A binder at this site had two kinds of surface to satisfy: a leucine-rich strand whose backbone needed hydrogen-bond partners, and a nearby helix that mixed small hydrophobic side chains with polar and charged ones. The target was an aldo/keto reductase family oxidoreductase (subgroup 1) from the Terrabacteria group, possibly just one domain of it. All structures and binding effects here were predicted from computer models rather than measured.

Target sequence: MLARLDTDYIDLLLLHQQFGDYMTAYQNMEKAVAEGKVRSIGLSNFESERLEEVLEAATIKPAALQVECHSYYQQDELKKRIAPYGTIIESWYPLGHGDNALLNEPLFLNLADKYGKTPAQIILRWHIQAGNAVFPRSLHHLDENIAIFDFSLTDEEMNQIKHLDKGTRYFTMTLEEQERAMGSWKPAD

Starting 64-residue minibinder: MDVVDLFIERVDPGDPSRFRLYFEEDDGSLVGFDAVLRGQTIDLDLLPNPQVSERRPFFSILRQ

In the starting model, the binder's fourth strand and the loop before it paired with the target backbone between Asp11 and His16, while its other strands faced the helix carrying target Ala25, Asn28 and Ala32. Each variant was made from, and compared with, the best design so far, called the parent. All substitutions were in the binder.

## Variant 1: F33R

Binder Phe33, on the third strand, rested against target Ala25. With arginine in its place, the modelled interface deteriorated. The variant could not be placed reliably on the target, but a likely problem was putting a charge against a nonpolar surface that offered it no partner.

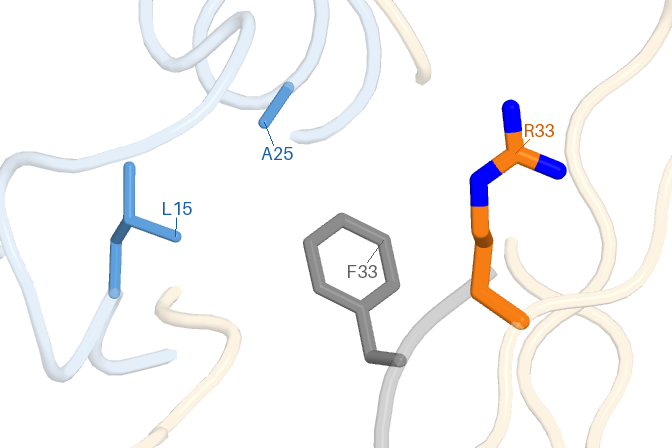
F33R overlaid on the parent's pose near target Leu15 and Ala25, with the old side chain gray, the new one orange and target residues blue. Throughout, dashed lines are the polar contacts of just the one model drawn; only those that persist from model to model count as bonds in the text.

## Variant 2: V31H

On the same strand, histidine replaced Val31, which lay against target Asn28. This variant was a poorer predicted binder, and its position on the target was uncertain. The larger, more polar ring may have fitted badly against the helix, and valine also generally suits a strand better.

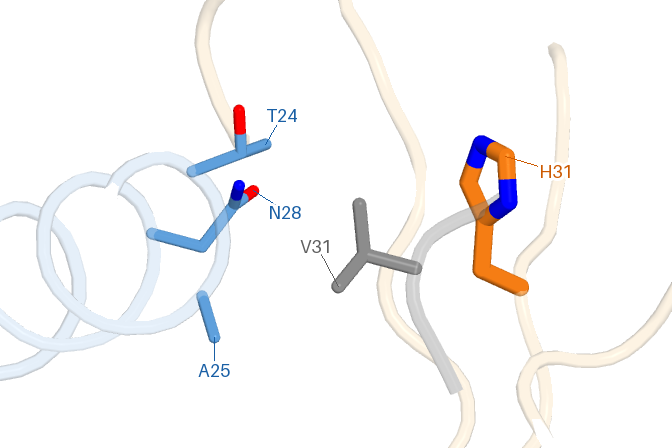
V31H superimposed on the parent's pose, beside target Thr24, Ala25 and Asn28.

## Variant 3: R63E

R63E reversed a charge in the C-terminal loop, where Arg63 formed a salt bridge with target Asp6 and a backbone hydrogen bond with Thr7, while sitting near the like charge of target Arg4. The modelled interface deteriorated, and no dependable pose emerged. Trading attraction to Asp6 for repulsion probably outweighed any benefit near Arg4.

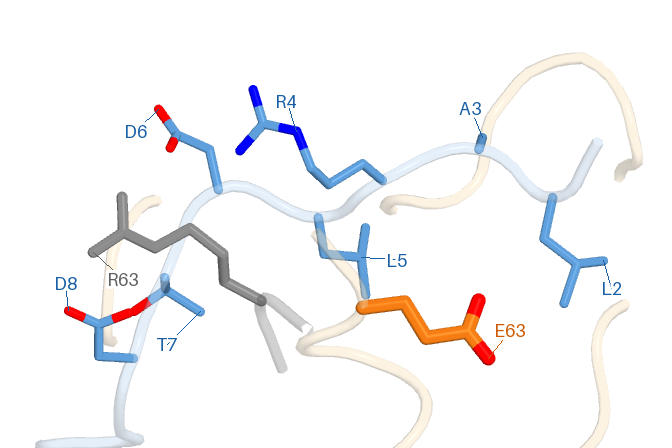
R63E laid onto the parent's pose, with target Arg4, Asp6 and Thr7.

## Variant 4: R38M

The starting design was still the parent when Arg38, a third-strand residue that only grazed target Leu14 and Gln66, became methionine. The modelled interface improved greatly, and R38M was carried forward.

Met38 packed against target Arg137, and binder Asp43 gained a salt bridge to the same arginine, although binder Pro16 lost contact with target Leu5. The likeliest reading was that removing a positive charge let Arg137 approach, with methionine providing a neutral surface for it to rest on.

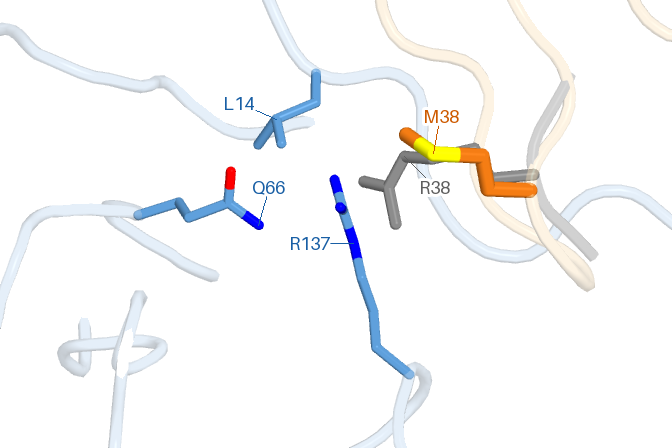
R38M with target Leu14, Gln66 and Arg137.

## Variant 5: F58T

From the binder's helix, Phe58 reached target Ile10 and Val38. Substituting threonine gave a much poorer predicted binder that could not be docked with confidence. A short, polar side chain presumably could not cover this hydrophobic patch, and threonine is also a weak helix former.

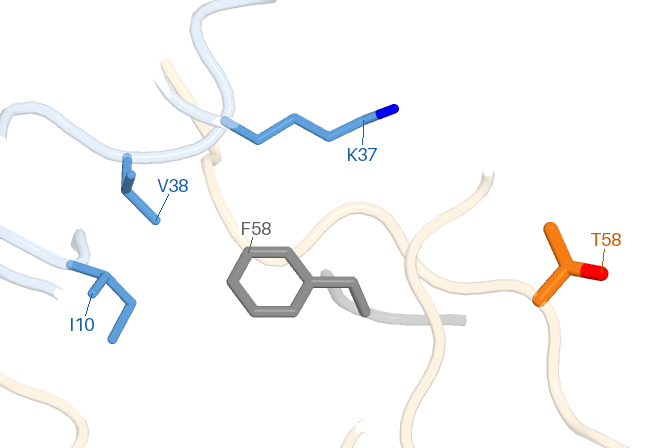
F58T overlaid on the parent's pose, near target Ile10, Lys37 and Val38.

## Variant 6: Q40F

Phenylalanine replaced Gln40, in the loop before the fourth strand. The glutamine packed against and hydrogen-bonded to target Tyr9, while its backbone paired with target Asp11 and Leu12. The modelled interface deteriorated sharply, leaving no trustworthy pose. Phenylalanine could not supply the amide's hydrogen bonding, and its bulk may have disturbed the start of the strand pairing.

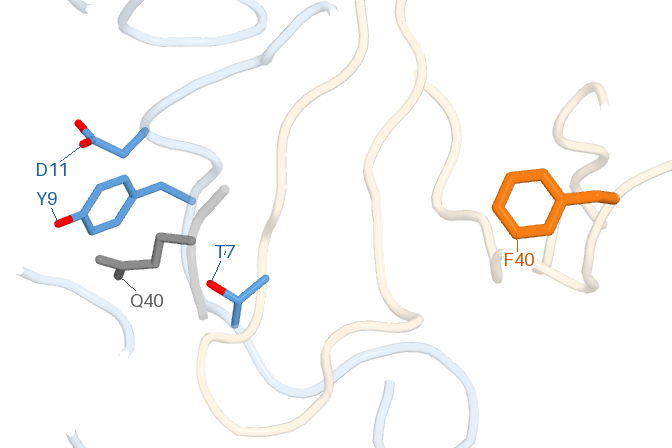
Q40F placed on the parent's pose, with target Thr7, Tyr9 and Asp11.

## Variant 7: L6F

Leu6, on the first strand, touched target Lys37 and was changed to phenylalanine. The result was a far poorer predicted binder. The ring reached target Ala32 and Glu35 as well as Lys37, but binder Met38 and Asp43 both lost their contacts with target Arg137. Accommodating the extra bulk seemed to compromise the fit elsewhere.

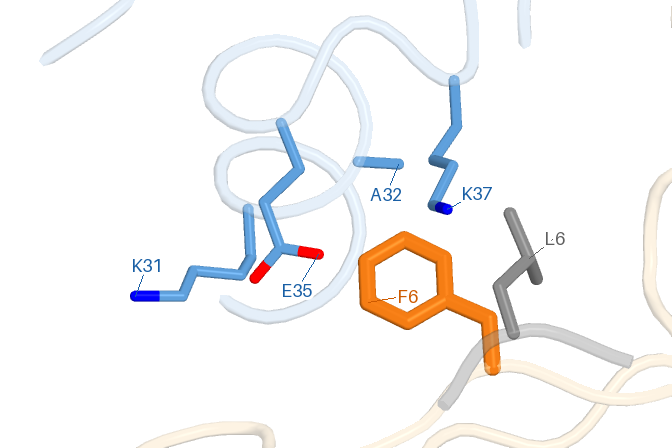
L6F among target Lys31, Ala32, Glu35 and Lys37.

## Variant 8: D2Y

In the parent's N-terminal loop, Asp2 only brushed target Lys31. When it became tyrosine, the modelled interface deteriorated. Tyr2 made equally marginal contact with that lysine, so the contacts did not explain the result, though a loose electrostatic attraction may have been lost.

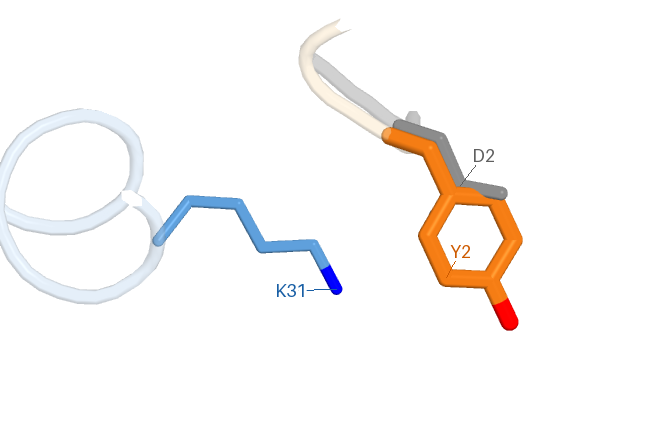
D2Y beside target Lys31.

## Variant 9: L6G

L6G removed the first-strand side chain that leaned on target Lys37. This was a much poorer predicted binder, with no reliable placement. Glycine probably left a gap at the interface and made the strand more flexible.

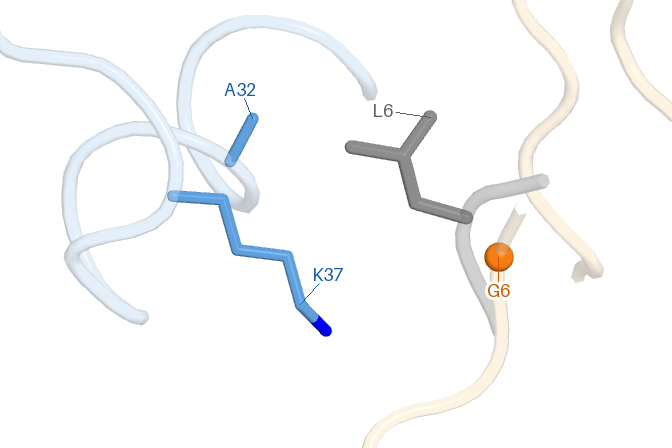
L6G superimposed on the parent's pose, near target Ala32 and Lys37.

## Variant 10: M1Y

Tyrosine replaced the N-terminal Met1, which made only glancing contact with target Lys31. The modelled interface deteriorated markedly. Tyr1 found no lasting partner and the binder shifted, separating its Leu46 from target Ala25 and its Leu62 from target Tyr9. Those losses may have caused the decline, but why a terminal substitution moved the binder was unclear.

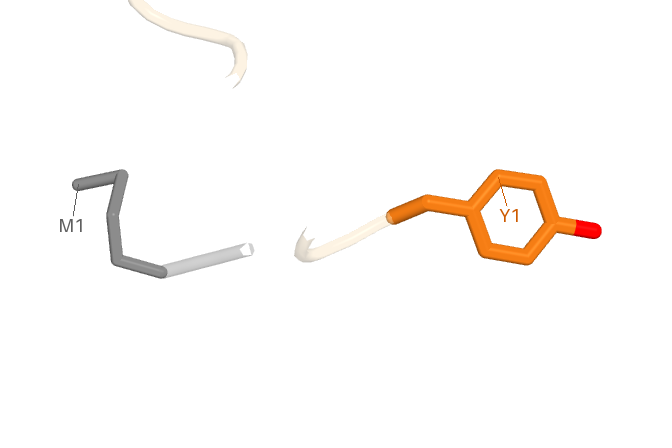
M1Y with the parent binder laid onto the new pose and no target residue close enough to draw.

## Variant 11: E25Q

Binder Glu25, on the second strand, hydrogen-bonded to target Asn28. Changing it to glutamine produced a better predicted binder, which became the parent. Gln25 kept the hydrogen bond, so the contacts alone did not account for the gain. Plausibly, a neutral amide did the same job while costing less to withdraw from water than a carboxylate.

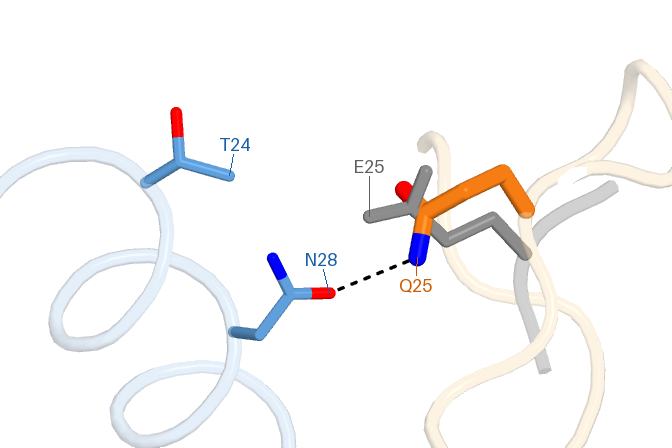
E25Q with target Thr24 and Asn28.

## Variant 12: L6I

Leu6, still against target Lys37, was exchanged for its isomer isoleucine. The modelled interface improved, and L6I joined R38M and E25Q in the parent.

Ile6 contacted target Ala32 as well as Lys37, although binder Phe58 lost its packing with target Val38. Isoleucine branches closer to the backbone, which favors strands and may have let it meet Ala32 without the bulk of a ring.

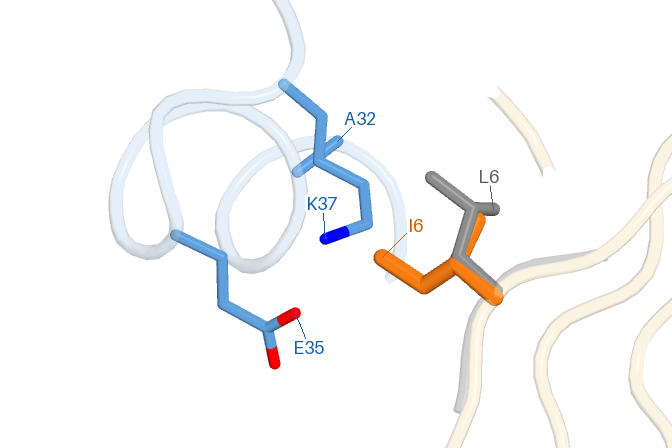
L6I near target Ala32, Glu35 and Lys37.

## Variant 13: D2E

D2E lengthened the acidic loop residue that skimmed target Lys31. The modelled interface was essentially unchanged in quality, so the parent was retained. Glu2 had no persistent target contact, while binder Gln40 gained packing and a hydrogen bond with target Thr7, and binder Phe58 regained target Val38. Taken with D2Y, this suggested that negative charge mattered more here than a specific contact.

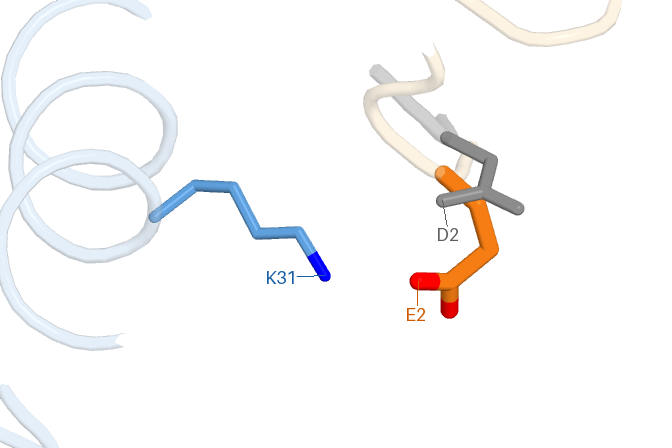
D2E beside target Lys31.

## Variant 14: M38R

Met38, by now only lightly touching target Arg137, was returned to arginine. The variant was a far poorer predicted binder. Arg38 again made only faint contact with target Leu14 and Gln66. Since there was little methionine packing to lose, the size of the effect supported the idea that positive charge near Arg137 was the main liability.

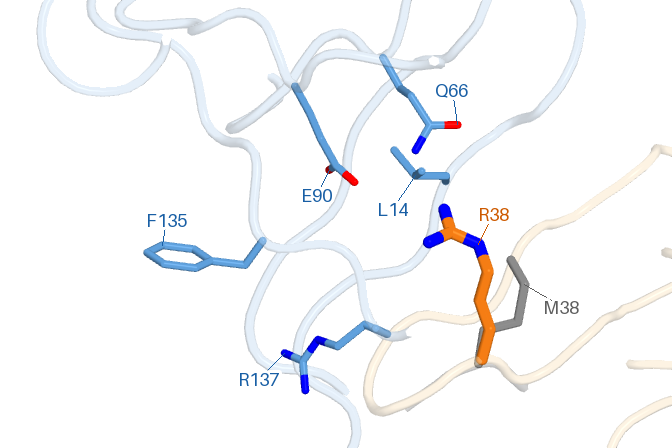
M38R with target Leu14, Gln66, Glu90, Phe135 and Arg137.

## Variant 15: I6Y

Tyrosine took the place of Ile6, which sat against target Ala32 and Lys37. The modelled interface deteriorated severely. Yet Tyr6 kept those contacts, packed against target Glu35, and hydrogen-bonded to both Glu35 and the backbone of target Lys31. Binder Asp2 also gained a salt bridge with Lys31. The added contacts did not explain the outcome; as with phenylalanine, an aromatic ring was perhaps too large for a good overall fit.

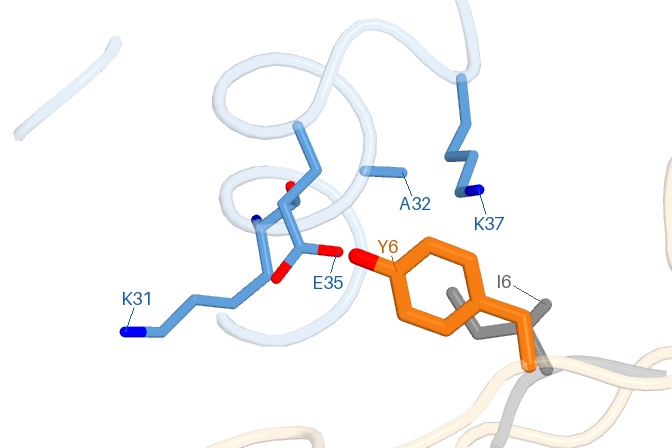
I6Y among target Lys31, Ala32, Glu35 and Lys37.

## Variant 16: V52P

Val52, a loop residue with no consistent target contact, became proline. This was neither a better nor a poorer predicted binder, and it was not kept. Pro52 also stayed clear of the target, while binder Phe58 regained contact with target Val38. The loop apparently tolerated a more rigid backbone.

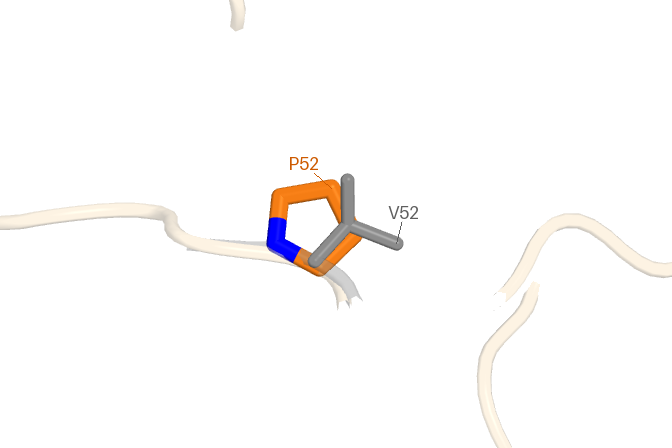
V52P, with no target residue near enough to be shown.

## Variant 17: F33I

F33I put a smaller hydrophobic side chain where Phe33 met target Ala25. It gave a much poorer predicted binder whose pose remained unresolved. Since arginine had also been unfavorable here, the position seemed to need the ring's size and shape as well as its nonpolar character.

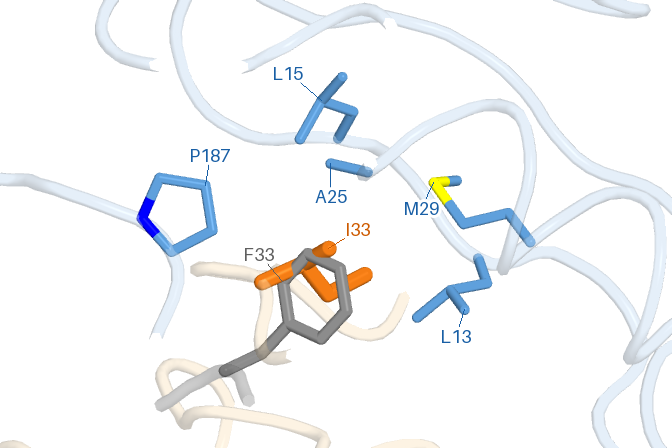
F33I overlaid on the parent's pose, with target Leu13, Leu15, Ala25, Met29 and Pro187.

## The resulting design and the target's preferences

The best design overall was variant 12, carrying L6I, E25Q and R38M. It was a far better predicted binder than the start, and its interface was modelled with confidence.

Final sequence: MDVVDIFIERVDPGDPSRFRLYFEQDDGSLVGFDAVLMGQTIDLDLLPNPQVSERRPFFSILRQ

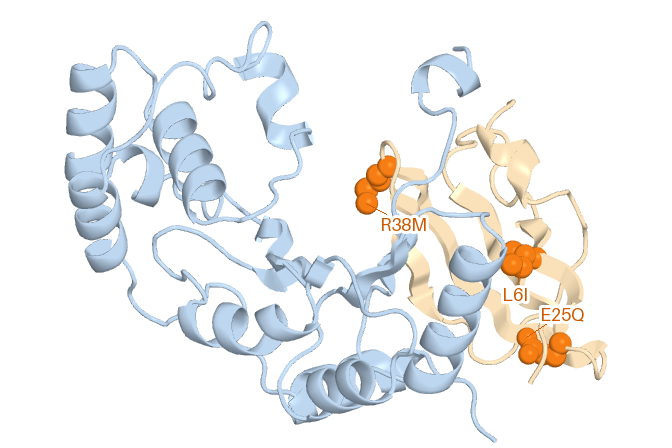
The whole final complex, with the target pale blue, the binder pale orange and the side chains changed by L6I, E25Q and R38M as orange spheres.

The final model centered on backbone pairing of binder Gln40, Ile42 and Leu44 with the target segment from Asp11 to His16. Binder Ile42 and Leu44 also covered target Leu13, binder Phe23 met target Asn28 and Ala32, and the binder's helix lay over target Ile10 and Lys37. The side chains at 23, 42 and 44 were never varied, so their importance rested on the structure alone.

Around that core, the predictions favored hydrophobic binder residues of particular sizes: phenylalanine at 33 and 58, compact valine at 31, and a medium aliphatic side chain at 6, with isoleucine ahead of leucine. They also favored glutamine at 25 and 40, facing target Asn28 and Tyr9 respectively, and uncharged methionine at 38 near target Arg137. At the binder's ends, they preferred keeping Met1, an acidic residue at 2 and Arg63.

The choices they disfavored most were positive charge at 38, an aromatic ring or glycine at 6, a ring at 1 or 40, and smaller replacements for Phe33 or Phe58. Matching size and charge to the local surface was a better guide to predicted binding than adding contacts.